Binder design against TsaE, one variant at a time

The target is the tRNA threonylcarbamoyladenosine biosynthesis protein TsaE from the Parcubacteria group.

Target sequence: MQTTTHSLEEFSSEARRIASGLKASPDHATIVALSGDLGAGKTTFVQQVAAYFGIPESVTSPTFVIEKVYQLPNVGHPMSYTGLKLLIHIDAYRLKSSHDLKILGWPELIAEPSNLILIEWPERVAEAIPPQAIRISIEHIDAETRGITIVQ

Starting binder: GIKEVKKELKKRLKQLKKDIKRDSRKFKKMVEKLEEELEEVDDGDDAEDTLDLILQGLITAYEVLKDSINFDVESVANWAAEQIKKLQ

This is the structural model for those sequences.
């Protein structure tokens, strides 16, 4: 399924629509694997998903930080029905192999059903990405236009 | 340098492992993995990159455990950032 967005507002709405379908699995973390070239909008997508779940601080991707954990609010909000407790943002761009991801705690993180994991550059660690991961490709078409493909 | 960061990381990992509750067995494995990787670090070309990963893994372990352990995660993150600067 491909969606073309023609503004930041449309892109943000599509990201939030996708986020509204995310909920905990009984056996494993919910994993969203985000592909796309540098500058395609992967980090902006993460920011919109985080905002949807009510994370109060700004989500940033500092140059040397690879992995960041956010606590999801659980006060009387619709998010409490999802079963998700943590949002974990990983940027795999600088990782050399799936071994590096293991150092960061990947086996333990993916085994936890209340984790929502958003990983950028999954191609760098392809062997570590489970087949049940939700794969999303973001294509830069022009300055304001993006293509968003959900591969299931 | 590398020797100084490695020594401080070893001390911090040992303390974190002592603070982990019995119910946090999954995350105790995270800390033990970091200890194993740290022992493998030498003076090779990849040492700085590996120490950087271990420092980030330590921050992750604290973030995941902060409700189980009464830690000031911001303080740990600031300390880790200083260690990363020593590698440069």
């Amino acid at each position: 399924m491909q969606t073309t967005t023609h503004s930041l507002e449309e892109f943000s709405s599509e990201a939030r629509r996708i986020a509204s379908g995310l909920k905990a699995s009984p056996d494993h973390a919910t994993i969203v694997a985000l592909s796309g070239d540098l500058g395609a909008g992967k980090t902006t997508f993460v920011q919109q998903v985080a905002a949807y779940f009510g994370i109060p601080e700004s989500v940033t991707s500092p140059t040397f930080v690879i992995e960041k954990v956010y606590q999801l609010p659980n006060v009387g909000h619709p998010m409490s029905y999802t079963g998700l407790k943590l949002l974990i943002h990983i940027d795999a761009y600088r990782l050399k192999s799936s071994h590096d991801l293991k150092i960061l705690g990947w086996p333990e993180l993916i085994a936890e059903p209340s984790n929502l994991i958003l990983i950028e550059w999954p191609e760098r660690v392809a062997e570590a990405i489970p087949p049940q991961a939700i794969r999303i490709s973001i294509e830069h078409i022009d300055a304001e236009t993006r293509g968003i493909t959900i591969v299931q | 340098g590398i020797k100084e960061v490695k020594k401080e990381l070893k001390k911090r990992l040992k303390q974190l492992k002592k603070d982990i509750k019995r119910d946090s067995r999954k995350f105790k494995k995270m800390v033990e993995k970091l200890e194993e990787e740290l022992e493998e670090v030498d003076d090779g070309d990849d040492a700085e990159d590996t120490l950087d990963l271990i420092l980030q893994g330590l921050i992750t372990a604290y973030e995941v455990l902060k409700d189980s352990i009464n830690f000031d995660v911001e303080s740990v993150a600031n300390w880790a950032a200083e260690q990363i600067k020593k590698l440069q």

Every structure and binding effect here is computed rather than measured.

If we built a binder with the swaps M30R and E37A, would it be predicted to beat the starting design? Result: probably not; it falls short. In the starting binder's second helix, Met30 rests against the target's Glu108, while Glu37 hydrogen-bonds to the target's His99 and touches its Ile103. The variant cannot be placed reliably, so we cannot tell what either swap does. The start remains the working design.

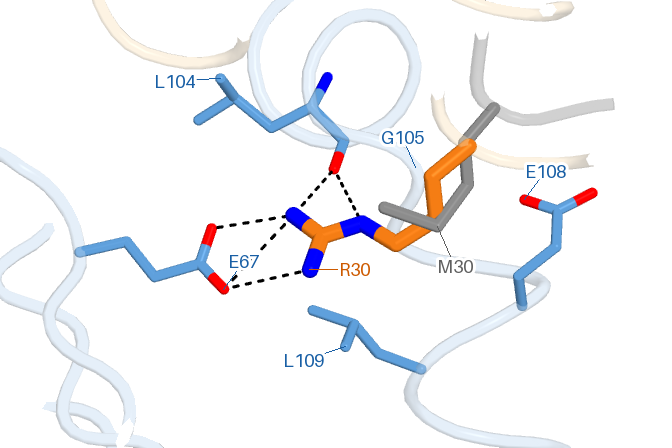
M30R near the target's Glu67, Leu104 and Glu108, with the old side chain gray, the new one orange and target residues blue. Each close-up shows one of several predicted models, with close polar atoms joined by dashes; some don't hold up in repeat predictions, and the text doesn't count them.

Would E37L with D46Y improve predicted binding? Result: no, a setback. Leucine cannot keep Glu37's hydrogen bond, and tyrosine removes the charge with which the binder's loop residue Asp46 pairs with the target's Lys96. Either loss could matter, but no dependable pose emerges to tell us.

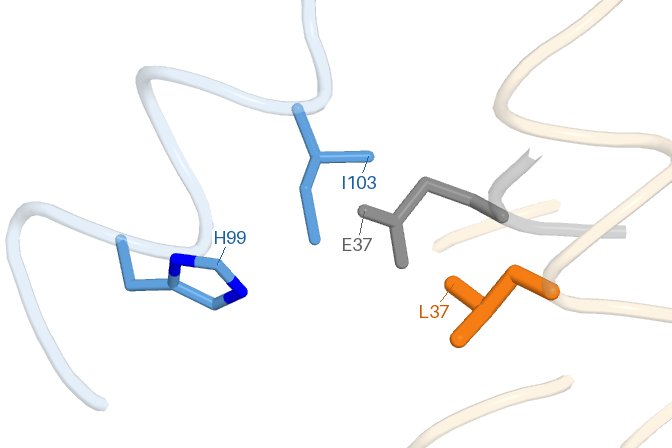
E37L beside the target's His99 and Ile103.

Is K26M with M30R a predicted improvement or a regression? Result: an improvement, and our new working design. The binder's Lys26 gives up a salt bridge to the target's Glu112, while methionine keeps contact with Glu108 and adds Leu109. Arg30 touches those same two target residues, forms a salt bridge with Glu67 and hydrogen-bonds to the backbone of Leu104. A long, positive side chain plausibly suits this mix of acid and hydrocarbon, though the swaps share the credit. The gain comes despite lost hydrogen bonds from the binder's Glu37 and Thr60.

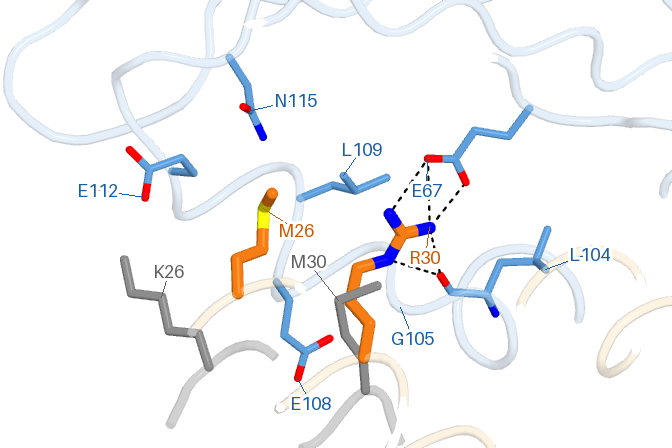
K26M and M30R among the target's Glu67, Leu104, Glu108, Leu109 and Glu112.

Are E37A and T60F tolerated without loss of predicted affinity? Result: no, the loss is large. The binder's Glu37 touches the target's Ile103, and Thr60, in the third helix, lies against the target's strand residue Glu67. A bulky ring might crowd that strand, but the variant has no trustworthy pose in which to check.

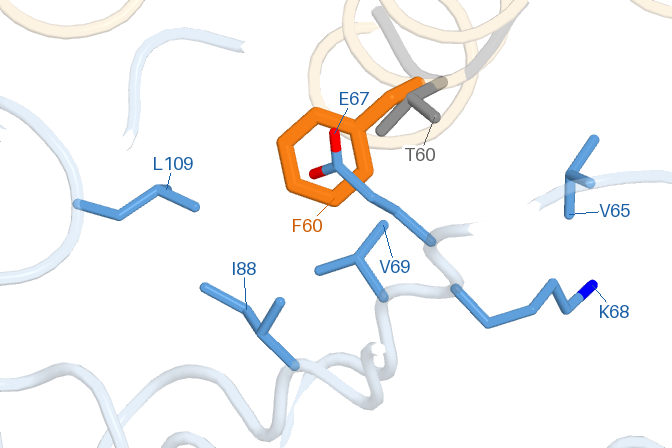
T60F near the target's Val65, Glu67 and Val69.

Should we expect K29R with E37A to outdo the working design? Result: most likely, yes, and both swaps stay. The binder's Arg29 only grazes the target's Glu108, as lysine did, and Ala37 touches Ile103, as glutamate did, so the contacts do not explain the gain. Since alanine is acceptable here, Phe60 becomes the likelier culprit in the previous variant. We also now carry both swaps from the first variant, a sign that their effect depends on their neighbors.

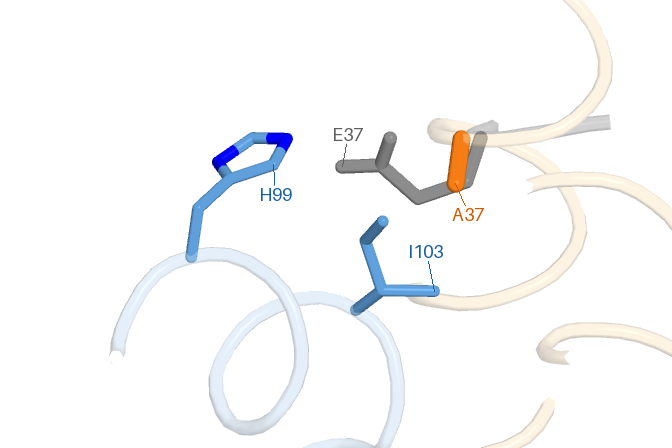
E37A beside the target's His99 and Ile103.

Would adopting R30A and L53M strengthen modelled binding? Result: no, a major setback, with no credible placement on the target. Alanine is too short and nonpolar to keep Arg30's salt bridge and backbone hydrogen bond. Methionine also reshapes the binder's position 53, where leucine nestles against the target's Asp100, Ile103 and Leu104. We cannot separate the two effects.

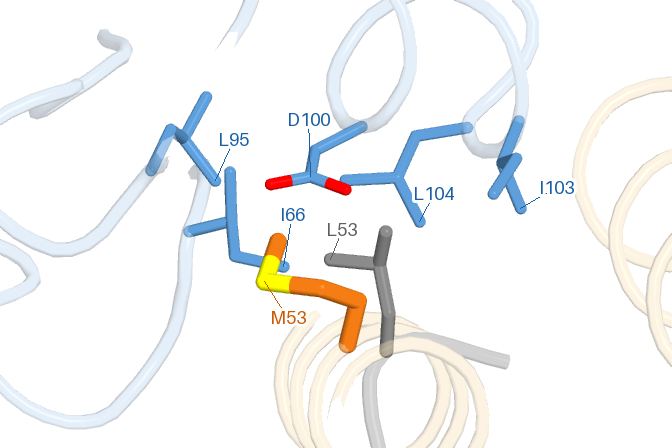
L53M facing the target's Asp100, Ile103 and Leu104.

Do F27Y and R29P move predicted binding forward or back? Result: neither; the variant is on par. The binder's Phe27 leans on the target's Val69, whereas tyrosine merely brushes Val69 and Glu67. Pro29 sits more firmly against the target's Glu108 than arginine does, although proline usually strains a helix. Small gains and losses may cancel, and we keep neither swap.

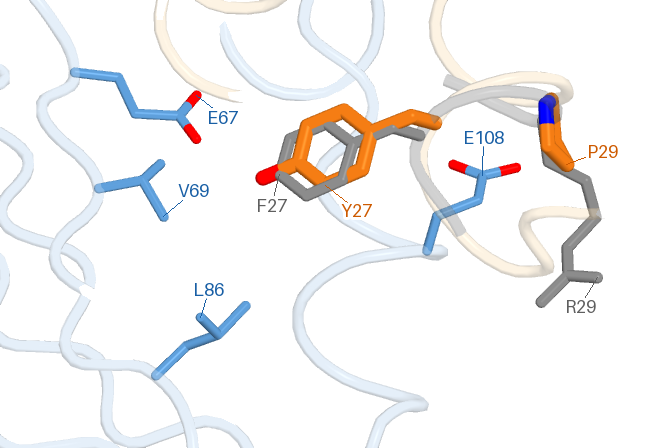
F27Y and R29P with the target's Glu67, Val69 and Glu108.

Can the binder take K33R and L53F without losing computed affinity? Result: no, it loses a great deal. Lys33 hardly reaches the target; arginine gains a salt bridge to the target's Glu108 but also approaches its positively charged Lys102. Phe53 keeps leucine's partners and adds the target's Leu95, while the binder's Phe27 loses Val69. Charge repulsion or an oversized ring could be responsible, so additional contacts need not mean a better fit.

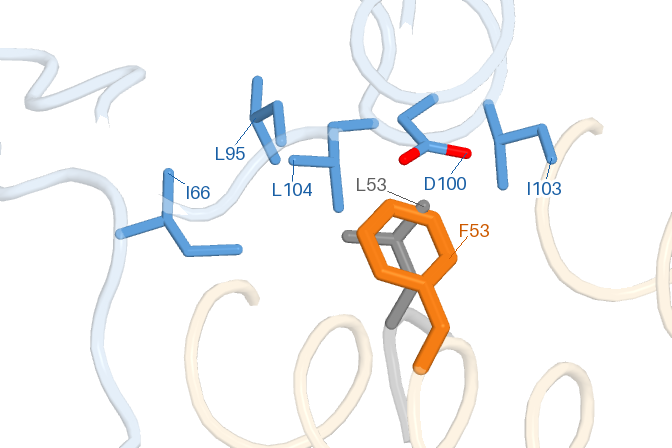
L53F among the target's Leu95, Asp100, Ile103 and Leu104.

Would a variant with D23Y and D67Q be expected to beat the working design? Result: most likely, yes, and we carry it forward. Neither of these binder aspartates holds a lasting contact. Tyr23, in a loop, now hydrogen-bonds to the target's Lys85. Gln67, in the third helix, lies along the target's Val69, Tyr70 and Gln71 and hydrogen-bonds to the backbone of Val69 and Gln71. An amide can both donate and accept hydrogen bonds, which may suit this strand. However, the whole binder also shifts, its Arg22 pairing with the target's Glu112 and its Met26 losing contact, so no single change explains the gain.

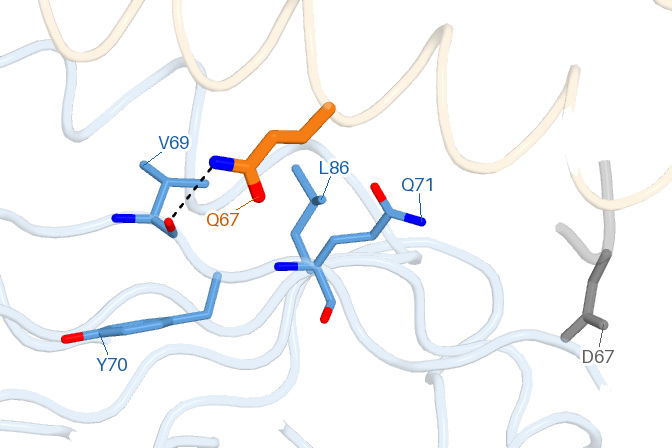
D67Q along the target's Val69, Tyr70 and Gln71, with the earlier binder overlaid on the new pose.

Would switching to F71L and D72E help predicted binding? Result: no, a setback. In this binder loop, Phe71 touches the target's Gln71, Asn74 and Lys85, and its backbone hydrogen-bonds to Asn74. Leucine picks up the target's Leu86 but loses Asn74 altogether, while Glu72 preserves aspartate's salt bridge to Lys85. The binder's Asn70 and Asn78 lose contacts too, suggesting a loop that sits less snugly.

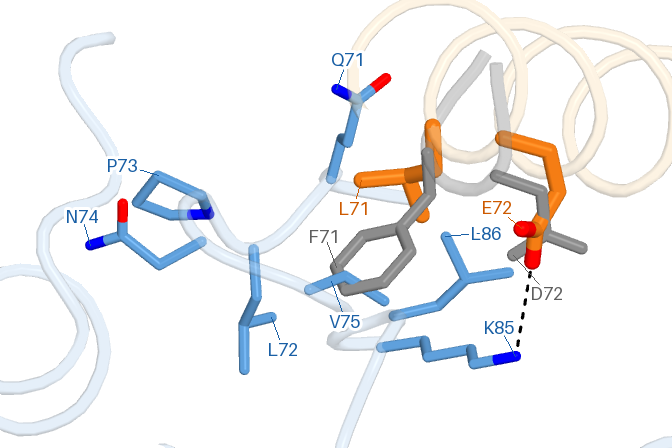
F71L and D72E near the target's Gln71, Asn74, Lys85 and Leu86.

Does the model treat Q67M with N70D as a gain or a loss? Result: neither; it performs on par and is not kept. The binder's Met67 covers the same target residues as glutamine, without the backbone hydrogen bonds. Asp70 loses asparagine's hydrogen bond to the target's Gln71 and scarcely reaches it. Perhaps covering this strand matters more than hydrogen-bonding to it.

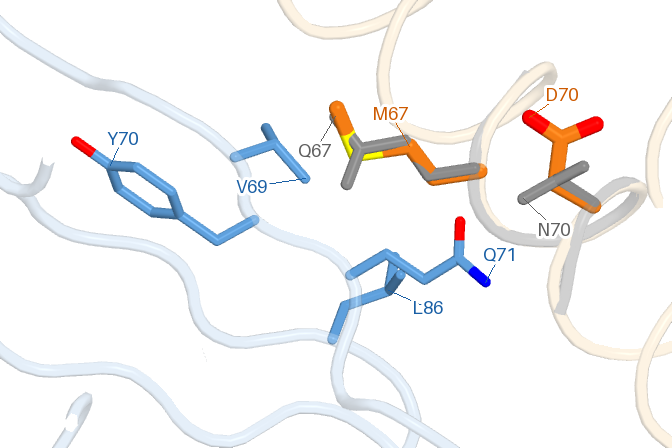
Q67M and N70D beside the target's Val69, Tyr70 and Gln71.

Are L53I and F71W tolerated in the prediction? Result: yes, with affinity about unchanged, so the working design stands. The binder's Ile53, the same size as leucine, meets the same three target residues. Trp71 retains phenylalanine's neighbors, trading the hydrogen bond to the target's Asn74 for bonds to the backbone of Leu72 and Pro73. Preserving size at one site and a ring at the other seems to be enough.

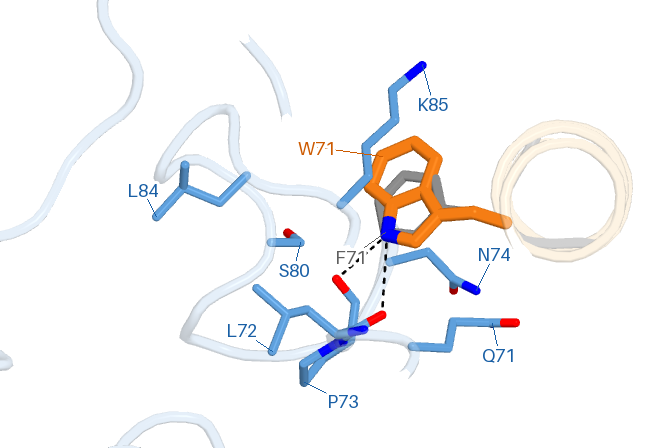
F71W against the target's Gln71, Leu72, Pro73, Asn74 and Lys85.

If we made G57M with F71L, should it bind better than the working design? Result: probably not; it is predicted to fall far short, and its position on the target is uncertain. The binder's Gly57 just skims the target's Ile103 and Leu104, while Leu71 again removes the loop's ring. F71L appeared earlier with a smaller loss, which suggests, without proving, that there is no room for methionine at position 57.

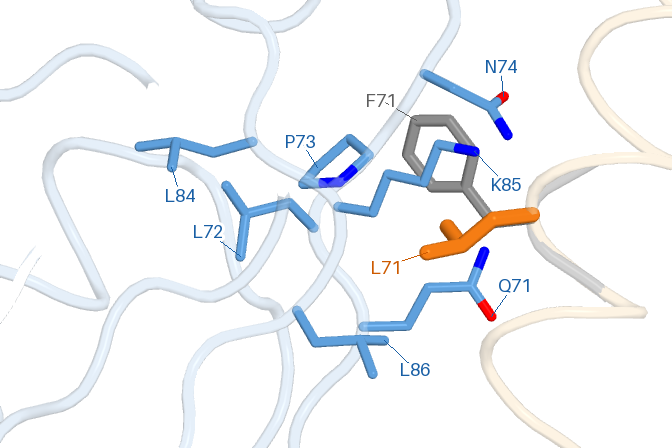
F71L near the target's Gln71, Asn74 and Lys85, with the variant overlaid on the working design's pose.

Would taking up K33Y and D72N raise predicted affinity? Result: no, a setback. The binder's Lys33, which by now forms a salt bridge with the target's Glu108, becomes a tyrosine lying against Lys102 and Ile103. Asn72 reduces a salt bridge with the target's Lys85 to a hydrogen bond. Two charge pairs disappear together, a plausible cost that we cannot divide between them.

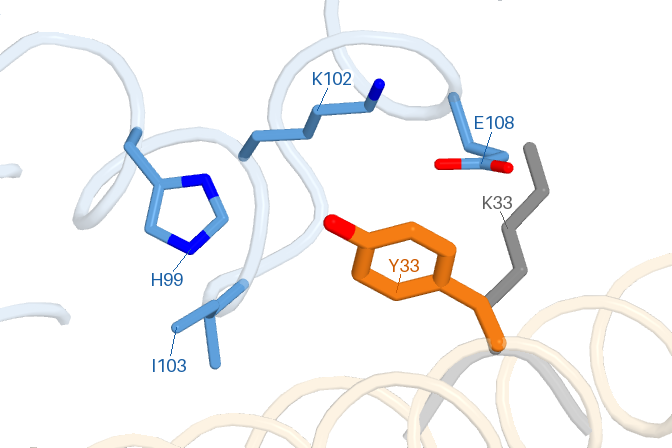
K33Y among the target's Lys102, Ile103 and Glu108.

Is S68I with N70G a step up or down in computed binding? Result: a step up, and it becomes the working design. The binder's Ser68 has only a glancing contact with the target's Leu86, and isoleucine has an equally faint one with Gln71. Gly70 gives up asparagine's hold on the target's Gln71. These contacts cannot explain the gain, but the binder shifts: its Met26 regains the target's Glu108, Leu109 and Glu112, while its Arg22 loses the Glu112 salt bridge. A more flexible loop may permit that reseating.

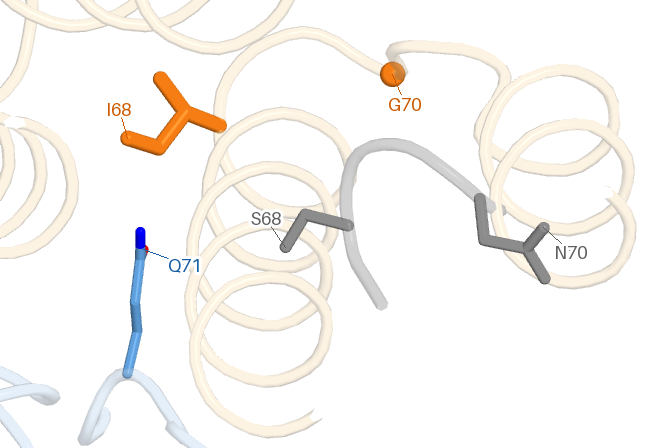
S68I and N70G near the target's Gln71, with the earlier binder overlaid on the new pose.

Do R30L and A37I leave predicted affinity intact? Result: no, it drops sharply. The binder's Leu30 touches only the target's Glu108, losing arginine's salt bridge to Glu67 and hydrogen bond to Leu104. Ile37 meets the target's Ile103, as alanine does. The binder shifts, and its Met26 loses Leu109 and Glu112. Losing arginine is the likelier cause, although extra bulk at position 37 may contribute.

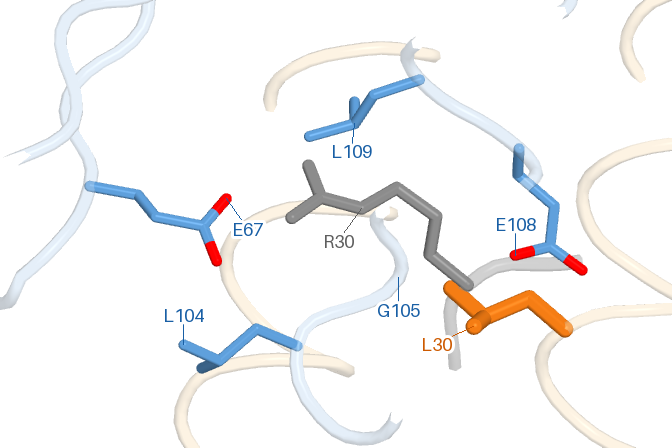
R30L among the target's Glu67, Leu104, Glu108 and Leu109.

The best design therefore carries D23Y, K26M, K29R, M30R, E37A, D67Q, S68I and N70G. It is predicted to bind far better than the start, with a confidently modelled interface.

Final binder: GIKEVKKELKKRLKQLKKDIKRYSRMFKRRVEKLEEALEEVDDGDDAEDTLDLILQGLITAYEVLKQIIGFDVESVANWAAEQIKKLQ

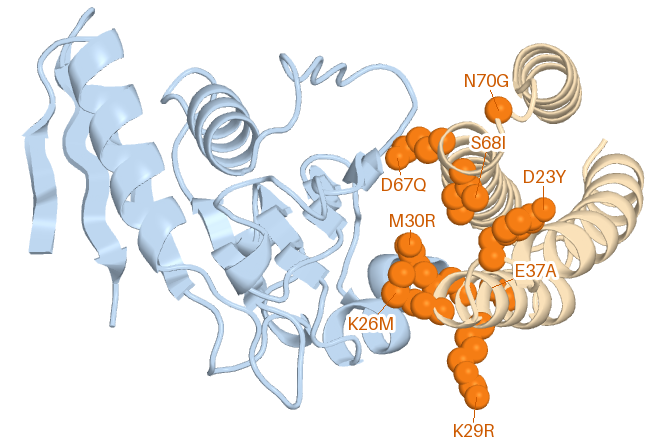
The final complex, with the target pale blue, the binder pale orange and side chains that differ from the start as orange spheres.

So what does this target want? Remembering that every swap came paired, the predictions favor arginine at binder position 30, linking the target's Glu67 to its Leu104 backbone, with Met26 alongside on Glu108, Leu109 and Glu112. They favor complementary charges, with the binder's Lys33 facing the target's Glu108 and its Asp49 facing Lys96.

The target's hydrophobic Ile103 and Leu104 appear to suit leucine or isoleucine at binder position 53, supported by Leu34 and a small Ala37. Along the target's stretch from Phe64 to Val69, the binder's Gln56 and Gln67 hydrogen-bond to the backbone, though methionine also serves at 67, while Phe27, Thr60 and Val64 supply close contact. An aromatic residue at binder position 71 and aspartate at 72 look preferable in the earlier pose, although neither is among the main final contacts.

The predictions argue against replacing the binder's Arg30 with alanine or leucine, removing charge pairs at 33 and 72 together, and putting phenylalanine at 53 or 60 or methionine at 53 or 57, where its third helix meets the target.